# Variants of a minibinder against a CRM domain-containing protein

The target, a CRM domain-containing protein: MLVWLYERCKEIPMALTKKQIKQLRAMANSLKPLFYVGKNDLTESAVNQADETIEKHELIKCAVQDGSGLTAKEAAAELAEQLNAEVVQSIGNRFVLFRRSRRDDVEHIRLVRE

The starting minibinder: PPNYHFTDNFDELDRFFELVVQNVAEYVNSGEGLAFLDAMSERQRRYFLGFLDDYLGDDDGEDYADVRRYRDEAEDYMRRRGLLQ

A model of the two together, with the target as the first chain:
Amino acid sequence: MLVWLYERCKEIPMALTKKQIKQLRAMANSLKPLFYVGKNDLTESAVNQADETIEKHELIKCAVQDGSGLTAKEAAAELAEQLNAEVVQSIGNRFVLFRRSRRDDVEHIRLVRE
Amino acid sequence: PPNYHFTDNFDELDRFFELVVQNVAEYVNSGEGLAFLDAMSERQRRYFLGFLDDYLGDDDGEDYADVRRYRDEAEDYMRRRGLLQ
Repeated sequence: MLVWLYERCKEIPMALTKKQIKQLRAMANSLKPLFYVGKNDLTESAVNQADETIEKHELIKCAVQDGSGLTAKEAAAELAEQLNAEVVQSIGNRFVLFRRSRRDDVEHIRLVRE
Repeated sequence: PPNYHFTDNFDELDRFFELVVQNVAEYVNSGEGLAFLDAMSERQRRYFLGFLDDYLGDDDGEDYADVRRYRDEAEDYMRRRGLLQ
């Protein structure tokens, strides 16, 4: 069956290198939050909005609003898992996710190789 | 800005702390880059130290040397003034 393959697929969208993380963190410093985790946490509608946002921008900054039941680190981990995205950083009440977009009509981030 | 009124609004705190980190060299050299800590609550000061630790992460490179020094100076400032409980 595909259970162990499913677990391996979670690993395959793969680790950013330390240099790539540093690059993405530098880019993220100037970003403003585009997505907020509200009082109802991560509803299906919220995840769908986040999916559209990250597919368009590849690198998005998110924030957890007051009243949420999730910490920023918890929200980042859960949302990244549902989106098959990587957590780039989590600072205070904000976090940053990265996922390569499959769309040809978006500005792709060119990750450093070394 | 001299008017530091810090609430429990995390969005405002994060925005302010991001500005501090982005301008850390200016704050370190000014000699007044830590005075805003006096206007904060103990909870907000601990949040600020946590924010700096998050920003630094596990990166020990020279790019973060100013922020690392500032983080140490901020903790020293707080301890000297009895602002950590």

All structures and binding changes here were computed from modelled interfaces, not measured.

## D11E+E18W

With D11E+E18W in the binder, predicted binding went down relative to the starting design, which remained the reference. On binder helix 1, Asp11 had formed a salt bridge with target Arg94, and Glu18 with both Lys61 and Arg94. The mutant could not be placed reliably on the target. Glu11 kept its charge, so I suspected the bulky, neutral Trp18, though neither mutation was tested alone.

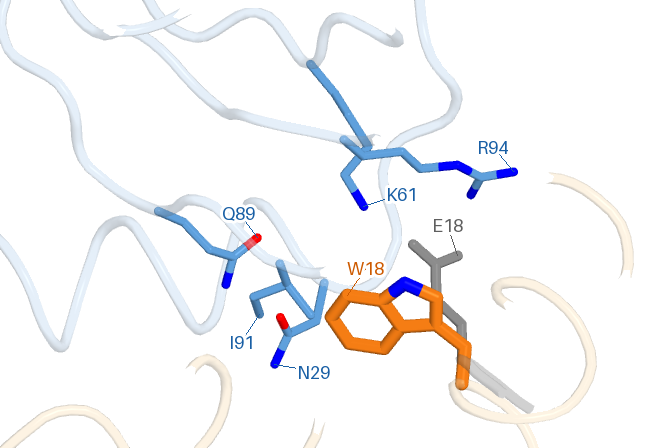
E18W, with the old side chain in gray, the new one in orange, and target Asn29, Lys61, Gln89, Ile91 and Arg94 in blue. In every panel, a dashed line is a polar contact in that particular model; the text goes by what most predictions agree on, which may be fewer bonds.

## R15Y+D54Q

The R15Y+D54Q mutant was predicted to bind far less avidly than the reference. Binder Arg15 had only grazed target Arg94. Asp54, on helix 3, had done much more, pairing with target Lys73, resting against Ile91 and hydrogen bonding to the Gly92 backbone. No trustworthy complex emerged, but glutamine cannot form that salt bridge, which made D54Q the likelier cause.

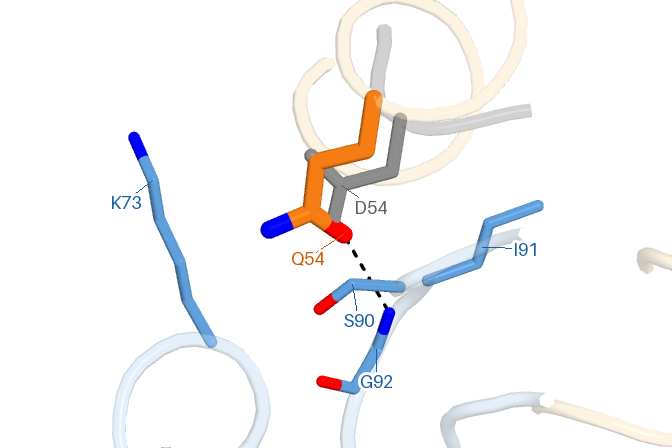
D54Q beside target Lys73, Ser90, Ile91 and Gly92.

## F10K+L19H

In a word, the prediction for F10K+L19H was better, and this design became the reference. On helix 1, Lys10 lay against target Asn93 as Phe10 had, while neither residue at binder position 19 made a lasting contact. Binder Asp63 stopped packing against target Lys22. These contacts did not explain the gain, and either mutation could have been responsible.

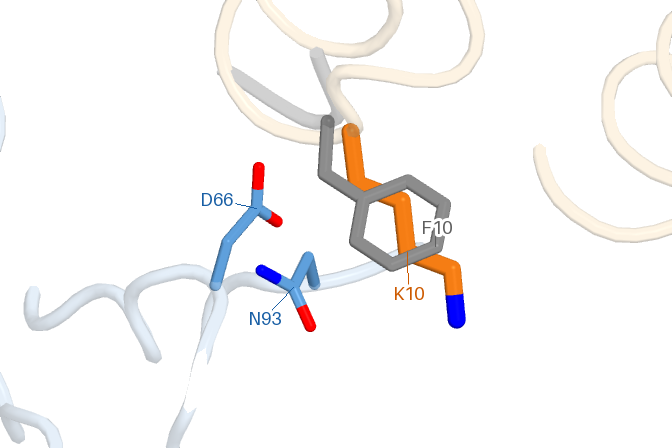
F10K near target Asp66 and Asn93.

## D54P

Making D54P sent predicted binding sharply down. In the reference, Asp54 had engaged target Lys73, Ser90, Ile91 and the Gly92 backbone, whereas the mutant had no convincing binding mode. Proline both removes the carboxylate and tends to break helices, so the loss could have reflected missing contacts, a distorted helix 3, or both.

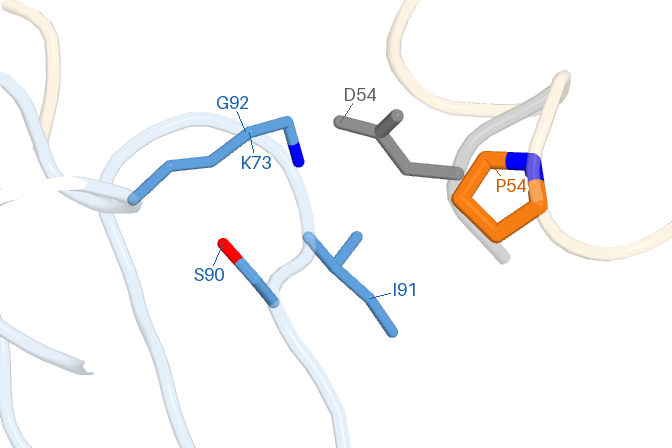
D54P laid onto the reference pose, with target Lys73, Ser90, Ile91 and Gly92.

## D60P

The D60P mutant was expected to bind much more weakly than the reference. Asp60 sat in the binder loop after helix 3 and had no regular partner on the target, yet the mutant's placement became uncertain. The contacts offered no explanation. Perhaps proline restricted a backbone conformation that the loop needed.

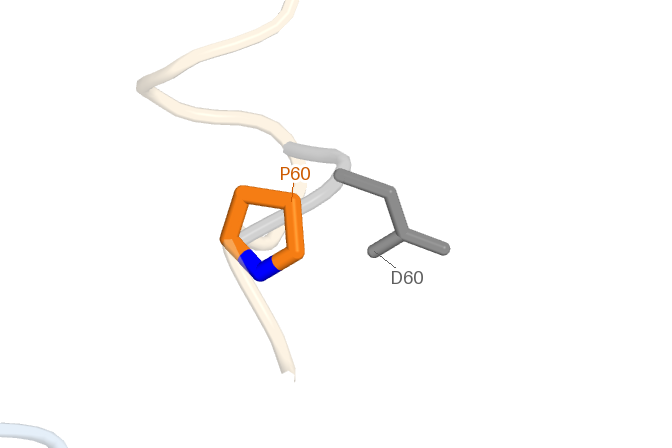
D60P, with no target residue close enough to be drawn.

## D14N+D54T

I would sum up the prediction for D14N+D54T as far worse. Asp14, on helix 1, had hydrogen bonded to the backbone of target Asn93 and nestled against Asn93 and Arg94, while binder Asp54 held target Lys73 and Gly92. The new contacts could not be read with confidence. Both replacements were polar but neutral, suggesting that hydrogen bonding capacity was insufficient at one or both sites.

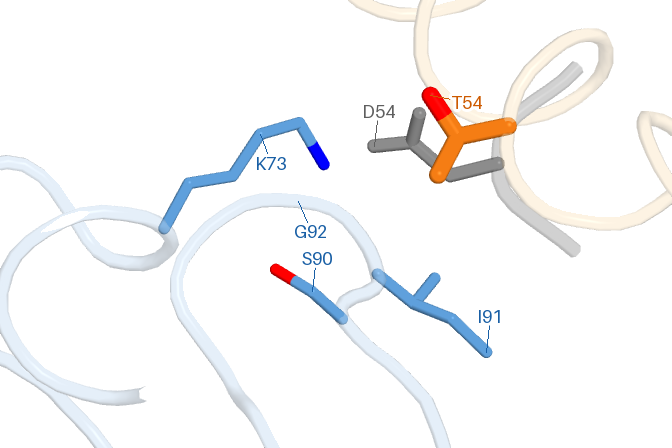
D54T superposed on the reference pose, with target Lys73, Ser90, Ile91 and Gly92.

## D14L+D54A+Y55I+D59T

When the binder carried D14L+D54A+Y55I+D59T, computed binding fell steeply. Besides Asp14 and Asp54, this design replaced the Tyr55 ring that lay against target Ile91 and the loop residue Asp59, which paired with target Lys22. It gave no dependable complex. Removing three carboxylates opposite a basic surface was plausibly costly, though I could not apportion the damage.

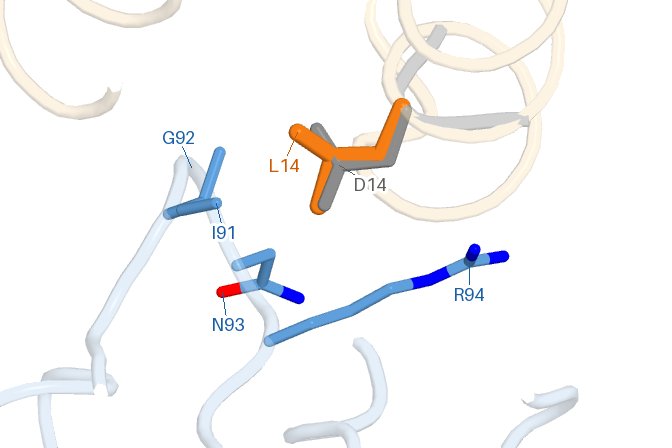
D14L laid onto the reference pose, with target Ile91, Gly92, Asn93 and Arg94.

## F51Y+D59L

The F51Y+D59L mutant was predicted to bind about as well as the reference, and was not carried forward. On helix 3, Tyr51 covered target Ile91 and Gly92 just as Phe51 had, so either ring seemed acceptable. Leu59 gave up the salt bridge to target Lys22, but binder Asp58 gained a salt bridge, packing and a backbone hydrogen bond with target Arg25, possibly compensating.

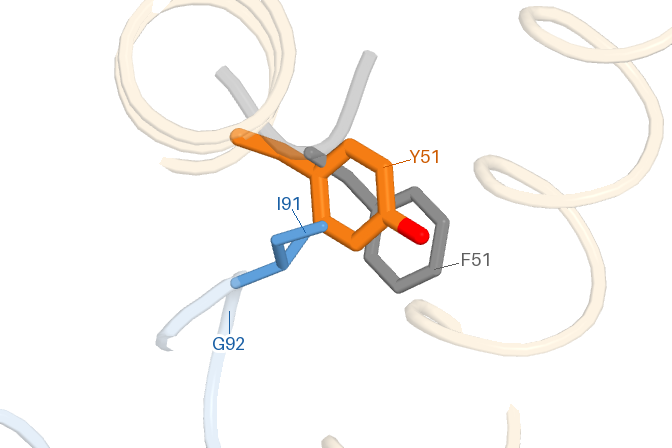
F51Y beside target Ile91 and Gly92.

## K10T

My word for the predicted effect of K10T was neutral, and the reference kept Lys10. Threonine preserved the packing against target Asn93 and added hydrogen bonds to Asp66 and Asn93. Elsewhere, binder Asp59 lost its salt bridge to target Lys22. The changes may have cancelled, or the new hydrogen bonds may have offered little over those made with water.

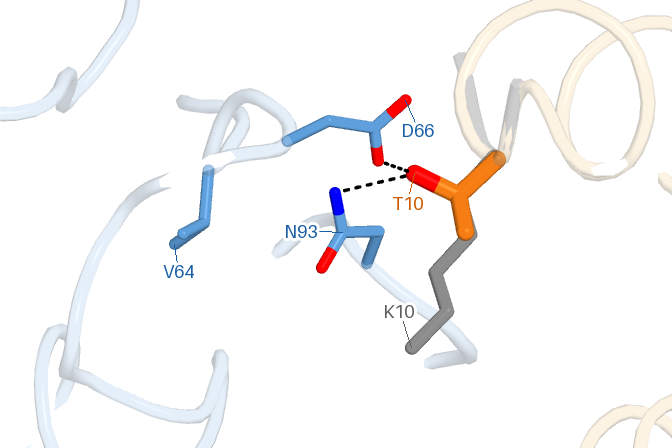
K10T near target Val64, Asp66 and Asn93.

## R15D

With R15D, predicted binding went up, and the mutation joined the reference. Binder Arg15 had placed a positive charge at the edge of target Arg94, and Asp15 formed a salt bridge with it instead. Binder Asp11 also gained a backbone hydrogen bond to Arg94, while Asp59 let go of target Lys22. This single mutation probably worked by turning repulsion into attraction along helix 1.

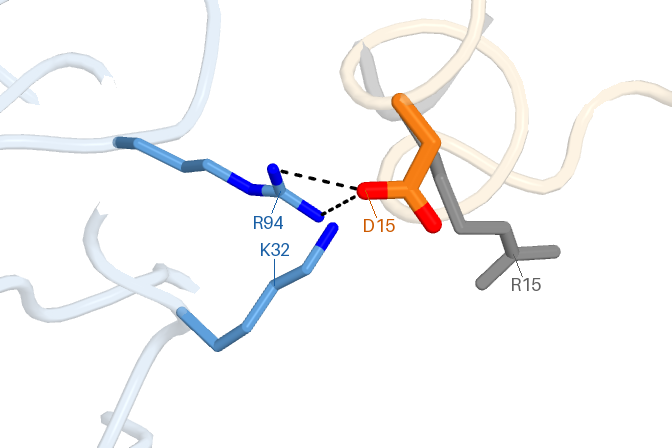
R15D with target Lys32 and Arg94.

## E18I+D54I

The E18I+D54I mutant was expected to hold the target far less tightly than the reference. Binder Glu18 had bridged target Lys61 and Arg94, and Asp54 had paired with target Lys73. The model found no reliable arrangement for the mutant. Isoleucine offers neither charge nor side-chain hydrogen bonds, so both contact helices probably lost an anchor.

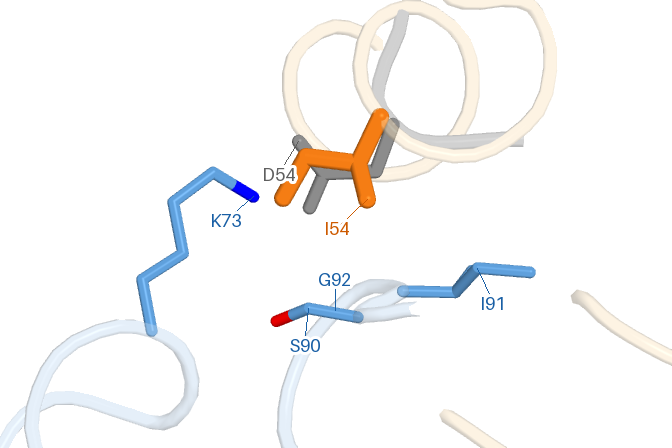
D54I overlaid on the reference pose, with target Lys73, Ser90, Ile91 and Gly92.

## N29R+A35R+F36I+G61D

The computed verdict on N29R+A35R+F36I+G61D was, in a word, better, and all four mutations entered the reference. Binder position 29 on helix 1 and positions 35 and 36 on helix 2 had no persistent target contact before or after. In the loop, Asp61 made a salt bridge to target Lys22 where glycine had had no partner. Binder Asp14 and Phe51 lost their packing against target Asn93 and Gly92, respectively. The new ion pair was the most visible explanation, but the other mutations could have contributed through the binder's fold.

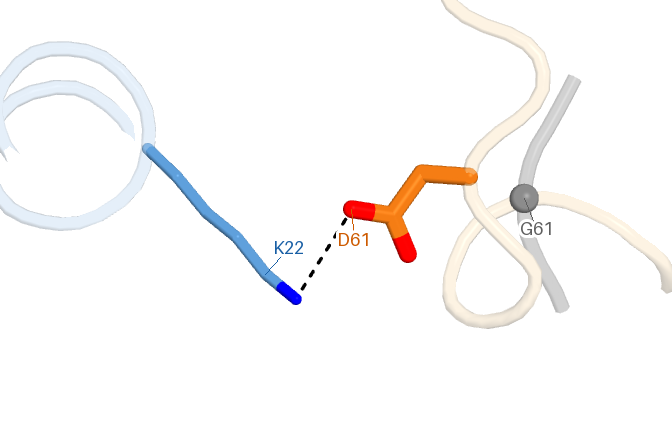
G61D with target Lys22.

## K10Y+D14Q+E18D+D54P

Introducing K10Y+D14Q+E18D+D54P lowered predicted binding drastically. The three helix 1 residues had between them contacted target Asn93, Arg94 and Lys61, and binder Asp54 had tied helix 3 to target Lys73 and Gly92. The mutant's orientation was unresolved. D54P alone had already been very damaging and may have sufficed here, so I learned little about the other three mutations.

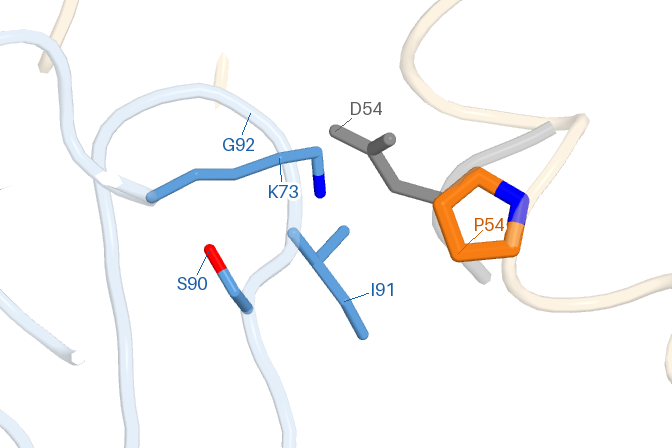
D54P placed on the reference pose, with target Lys73, Ser90, Ile91 and Gly92.

## D14H+Q22R

The D14H+Q22R mutant was modelled as binding far less avidly than the reference. His14 leaned on target Ile91 and Arg94, but lacked the aspartate's salt bridge to Arg94 and its hydrogen bond to the Asn93 backbone. Binder Glu18 also lost its bridge to Arg94, although Lys10 gained packing and a salt bridge with target Asp66. Binder Arg22 merely brushed target Asn29, as Gln22 had, so the contacts pointed toward D14H without isolating it.

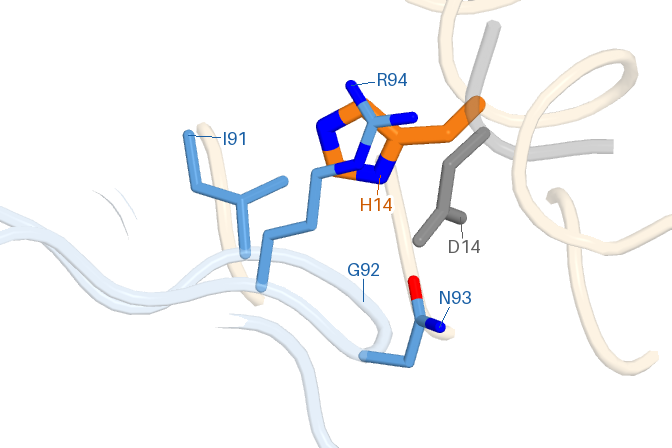
D14H beside target Ile91, Gly92, Asn93 and Arg94.

## T7G+K10L+D15E+F48H

Put in one word, the prediction for T7G+K10L+D15E+F48H was worse. Binder positions 7 and 48 had no consistent target contact in either design, and Leu10 retained the packing against target Asn93. Asp15 had by now been bridging both Lys32 and Arg94 of the target, whereas Glu15 scarcely met Arg94. Binder Asp14 also lost its Arg94 salt bridge, and Tyr47 its packing against target Gly92. Glutamate's extra methylene may have misplaced the charge, though the other mutations could also have mattered.

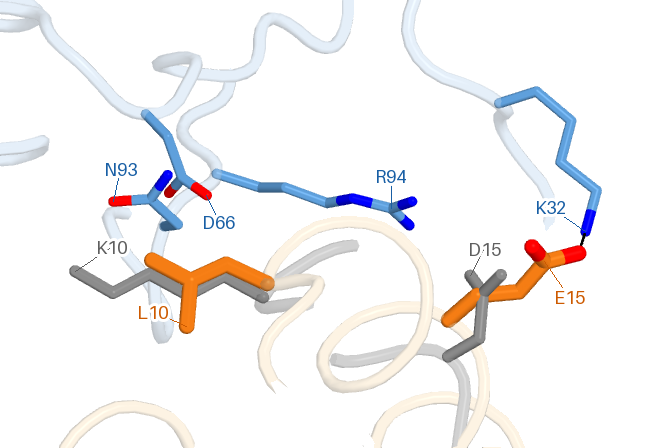
K10L and D15E with target Lys32, Asp66, Asn93 and Arg94.

## Q22L+L34A

With Q22L+L34A, predicted binding stayed about where it was, and neither mutation was kept. On helix 1, Leu22 settled against target Asn29, which Gln22 had only skimmed, while position 34 on helix 2 remained out of the interface. Binder Phe51 regained its contact with target Gly92, and Tyr55 added a backbone hydrogen bond to target Arg25. These extra contacts brought no evident benefit.

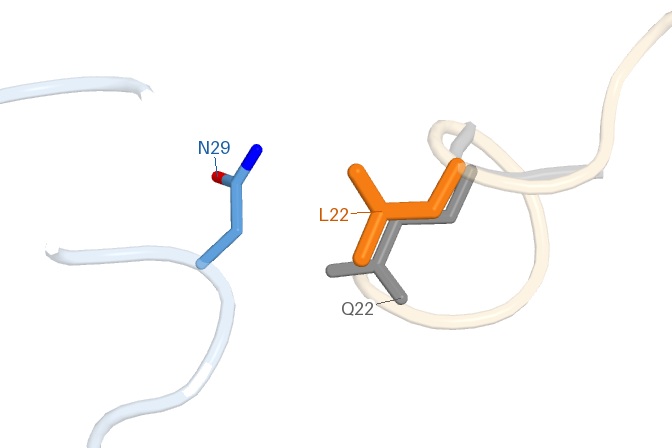
Q22L beside target Asn29.

## D11L+F51Y+D61G+D63T

The D11L+F51Y+D61G+D63T mutant was predicted to bind less avidly than the reference. Leu11 touched target Gln65 in place of the aspartate's salt bridge and backbone hydrogen bond with Arg94. Gly61 in the loop and Thr63 on helix 4 each surrendered a salt bridge to target Lys22. Tyr51 lay against target Ile91 and Gly92 and had seemed harmless earlier, so the missing acids were the likelier cause.

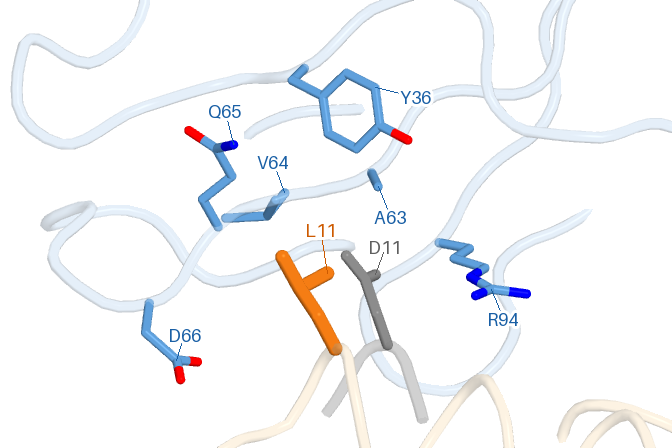
D11L with target Tyr36, Ala63, Val64, Gln65, Asp66 and Arg94.

## D54N+D61Q

In short, D54N+D61Q came out far worse in the prediction. Binder Asp54 and Asp61 had paired with target Lys73 and Lys22, respectively, and with amides in their place no credible complex appeared. Earlier references had docked without an acid at binder position 61, so I suspected D54N. Asparagine nearly matches aspartate in shape, which suggested that the charge itself mattered.

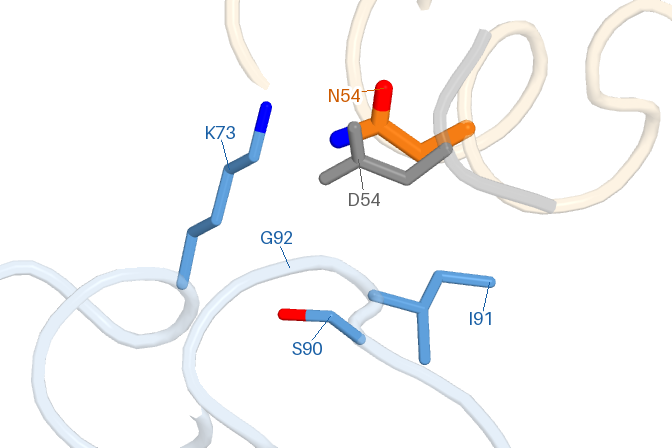
D54N beside target Lys73, Ser90, Ile91 and Gly92.

## D11Q+E18Q+D54P+Y55Q

Making D11Q+E18Q+D54P+Y55Q drove predicted binding far down. The three binder acids had supplied salt bridges to target Arg94, Lys61 and Lys73, and Tyr55 had covered target Ile91. The resulting complex was too uncertain to interpret. Lost charge and packing may both have contributed, but the proline at position 54 could again have been enough.

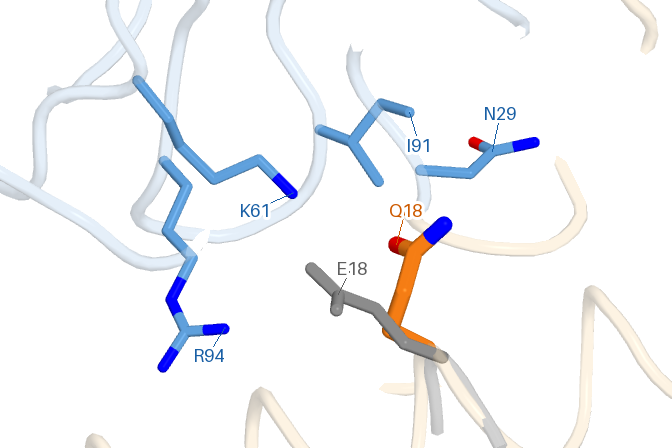
E18Q laid onto the reference pose, with target Asn29, Lys61, Ile91 and Arg94.

## The best design and what the predictions favored

The best design carried F10K+R15D+L19H+N29R+A35R+F36I+G61D. It had a confidently modelled interface and was predicted to bind far better than the start.

Its sequence: PPNYHFTDNKDELDDFFEHVVQNVAEYVRSGEGLRILDAMSERQRRYFLGFLDDYLGDDDDEDYADVRRYRDEAEDYMRRRGLLQ

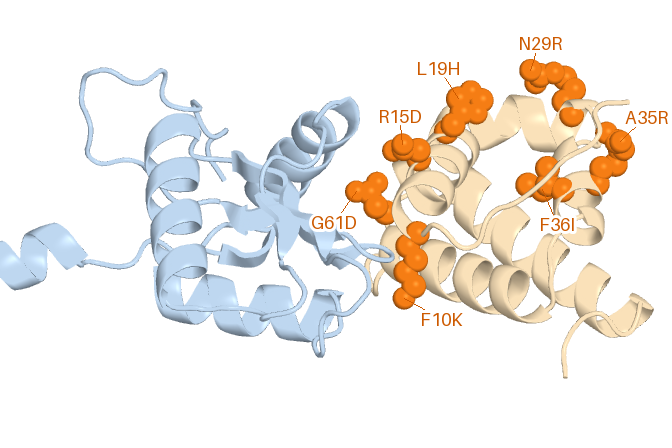
The whole final complex, with the target in pale blue, the binder in pale orange and side chains that differ from the start as orange spheres.

The predictions favored an acidic binder face set around the target's Ile91 to Arg94 segment and its neighboring lysines. Binder Asp54 and Asp14 looked central, each combining a salt bridge, to target Lys73 and Arg94 respectively, with a hydrogen bond to the target backbone. Every design that replaced either fared far worse, although only D54P was tested alone.

On helix 1, the favored acids also included Asp11, Asp15 and Glu18, which surrounded target Arg94 and reached Lys32 and Lys61. The preference for aspartate over arginine at position 15 was the one gain traced to a single mutation. Binder Asp61 and Asp63 supplied further negative charge opposite target Lys22. On helix 3, aromatic Tyr47, Phe51 and Tyr55 covered target Ile91 and Gly92, with Tyr47 also hydrogen bonding to the Asn93 backbone, though the need for these rings was not tested separately.

The predictions left room for lysine or threonine at binder position 10, glutamine or leucine at 22, and phenylalanine or tyrosine at 51. They argued against neutral or bulky replacements for the central acids, a positive charge facing target Arg94, and proline at binder position 54 or 60.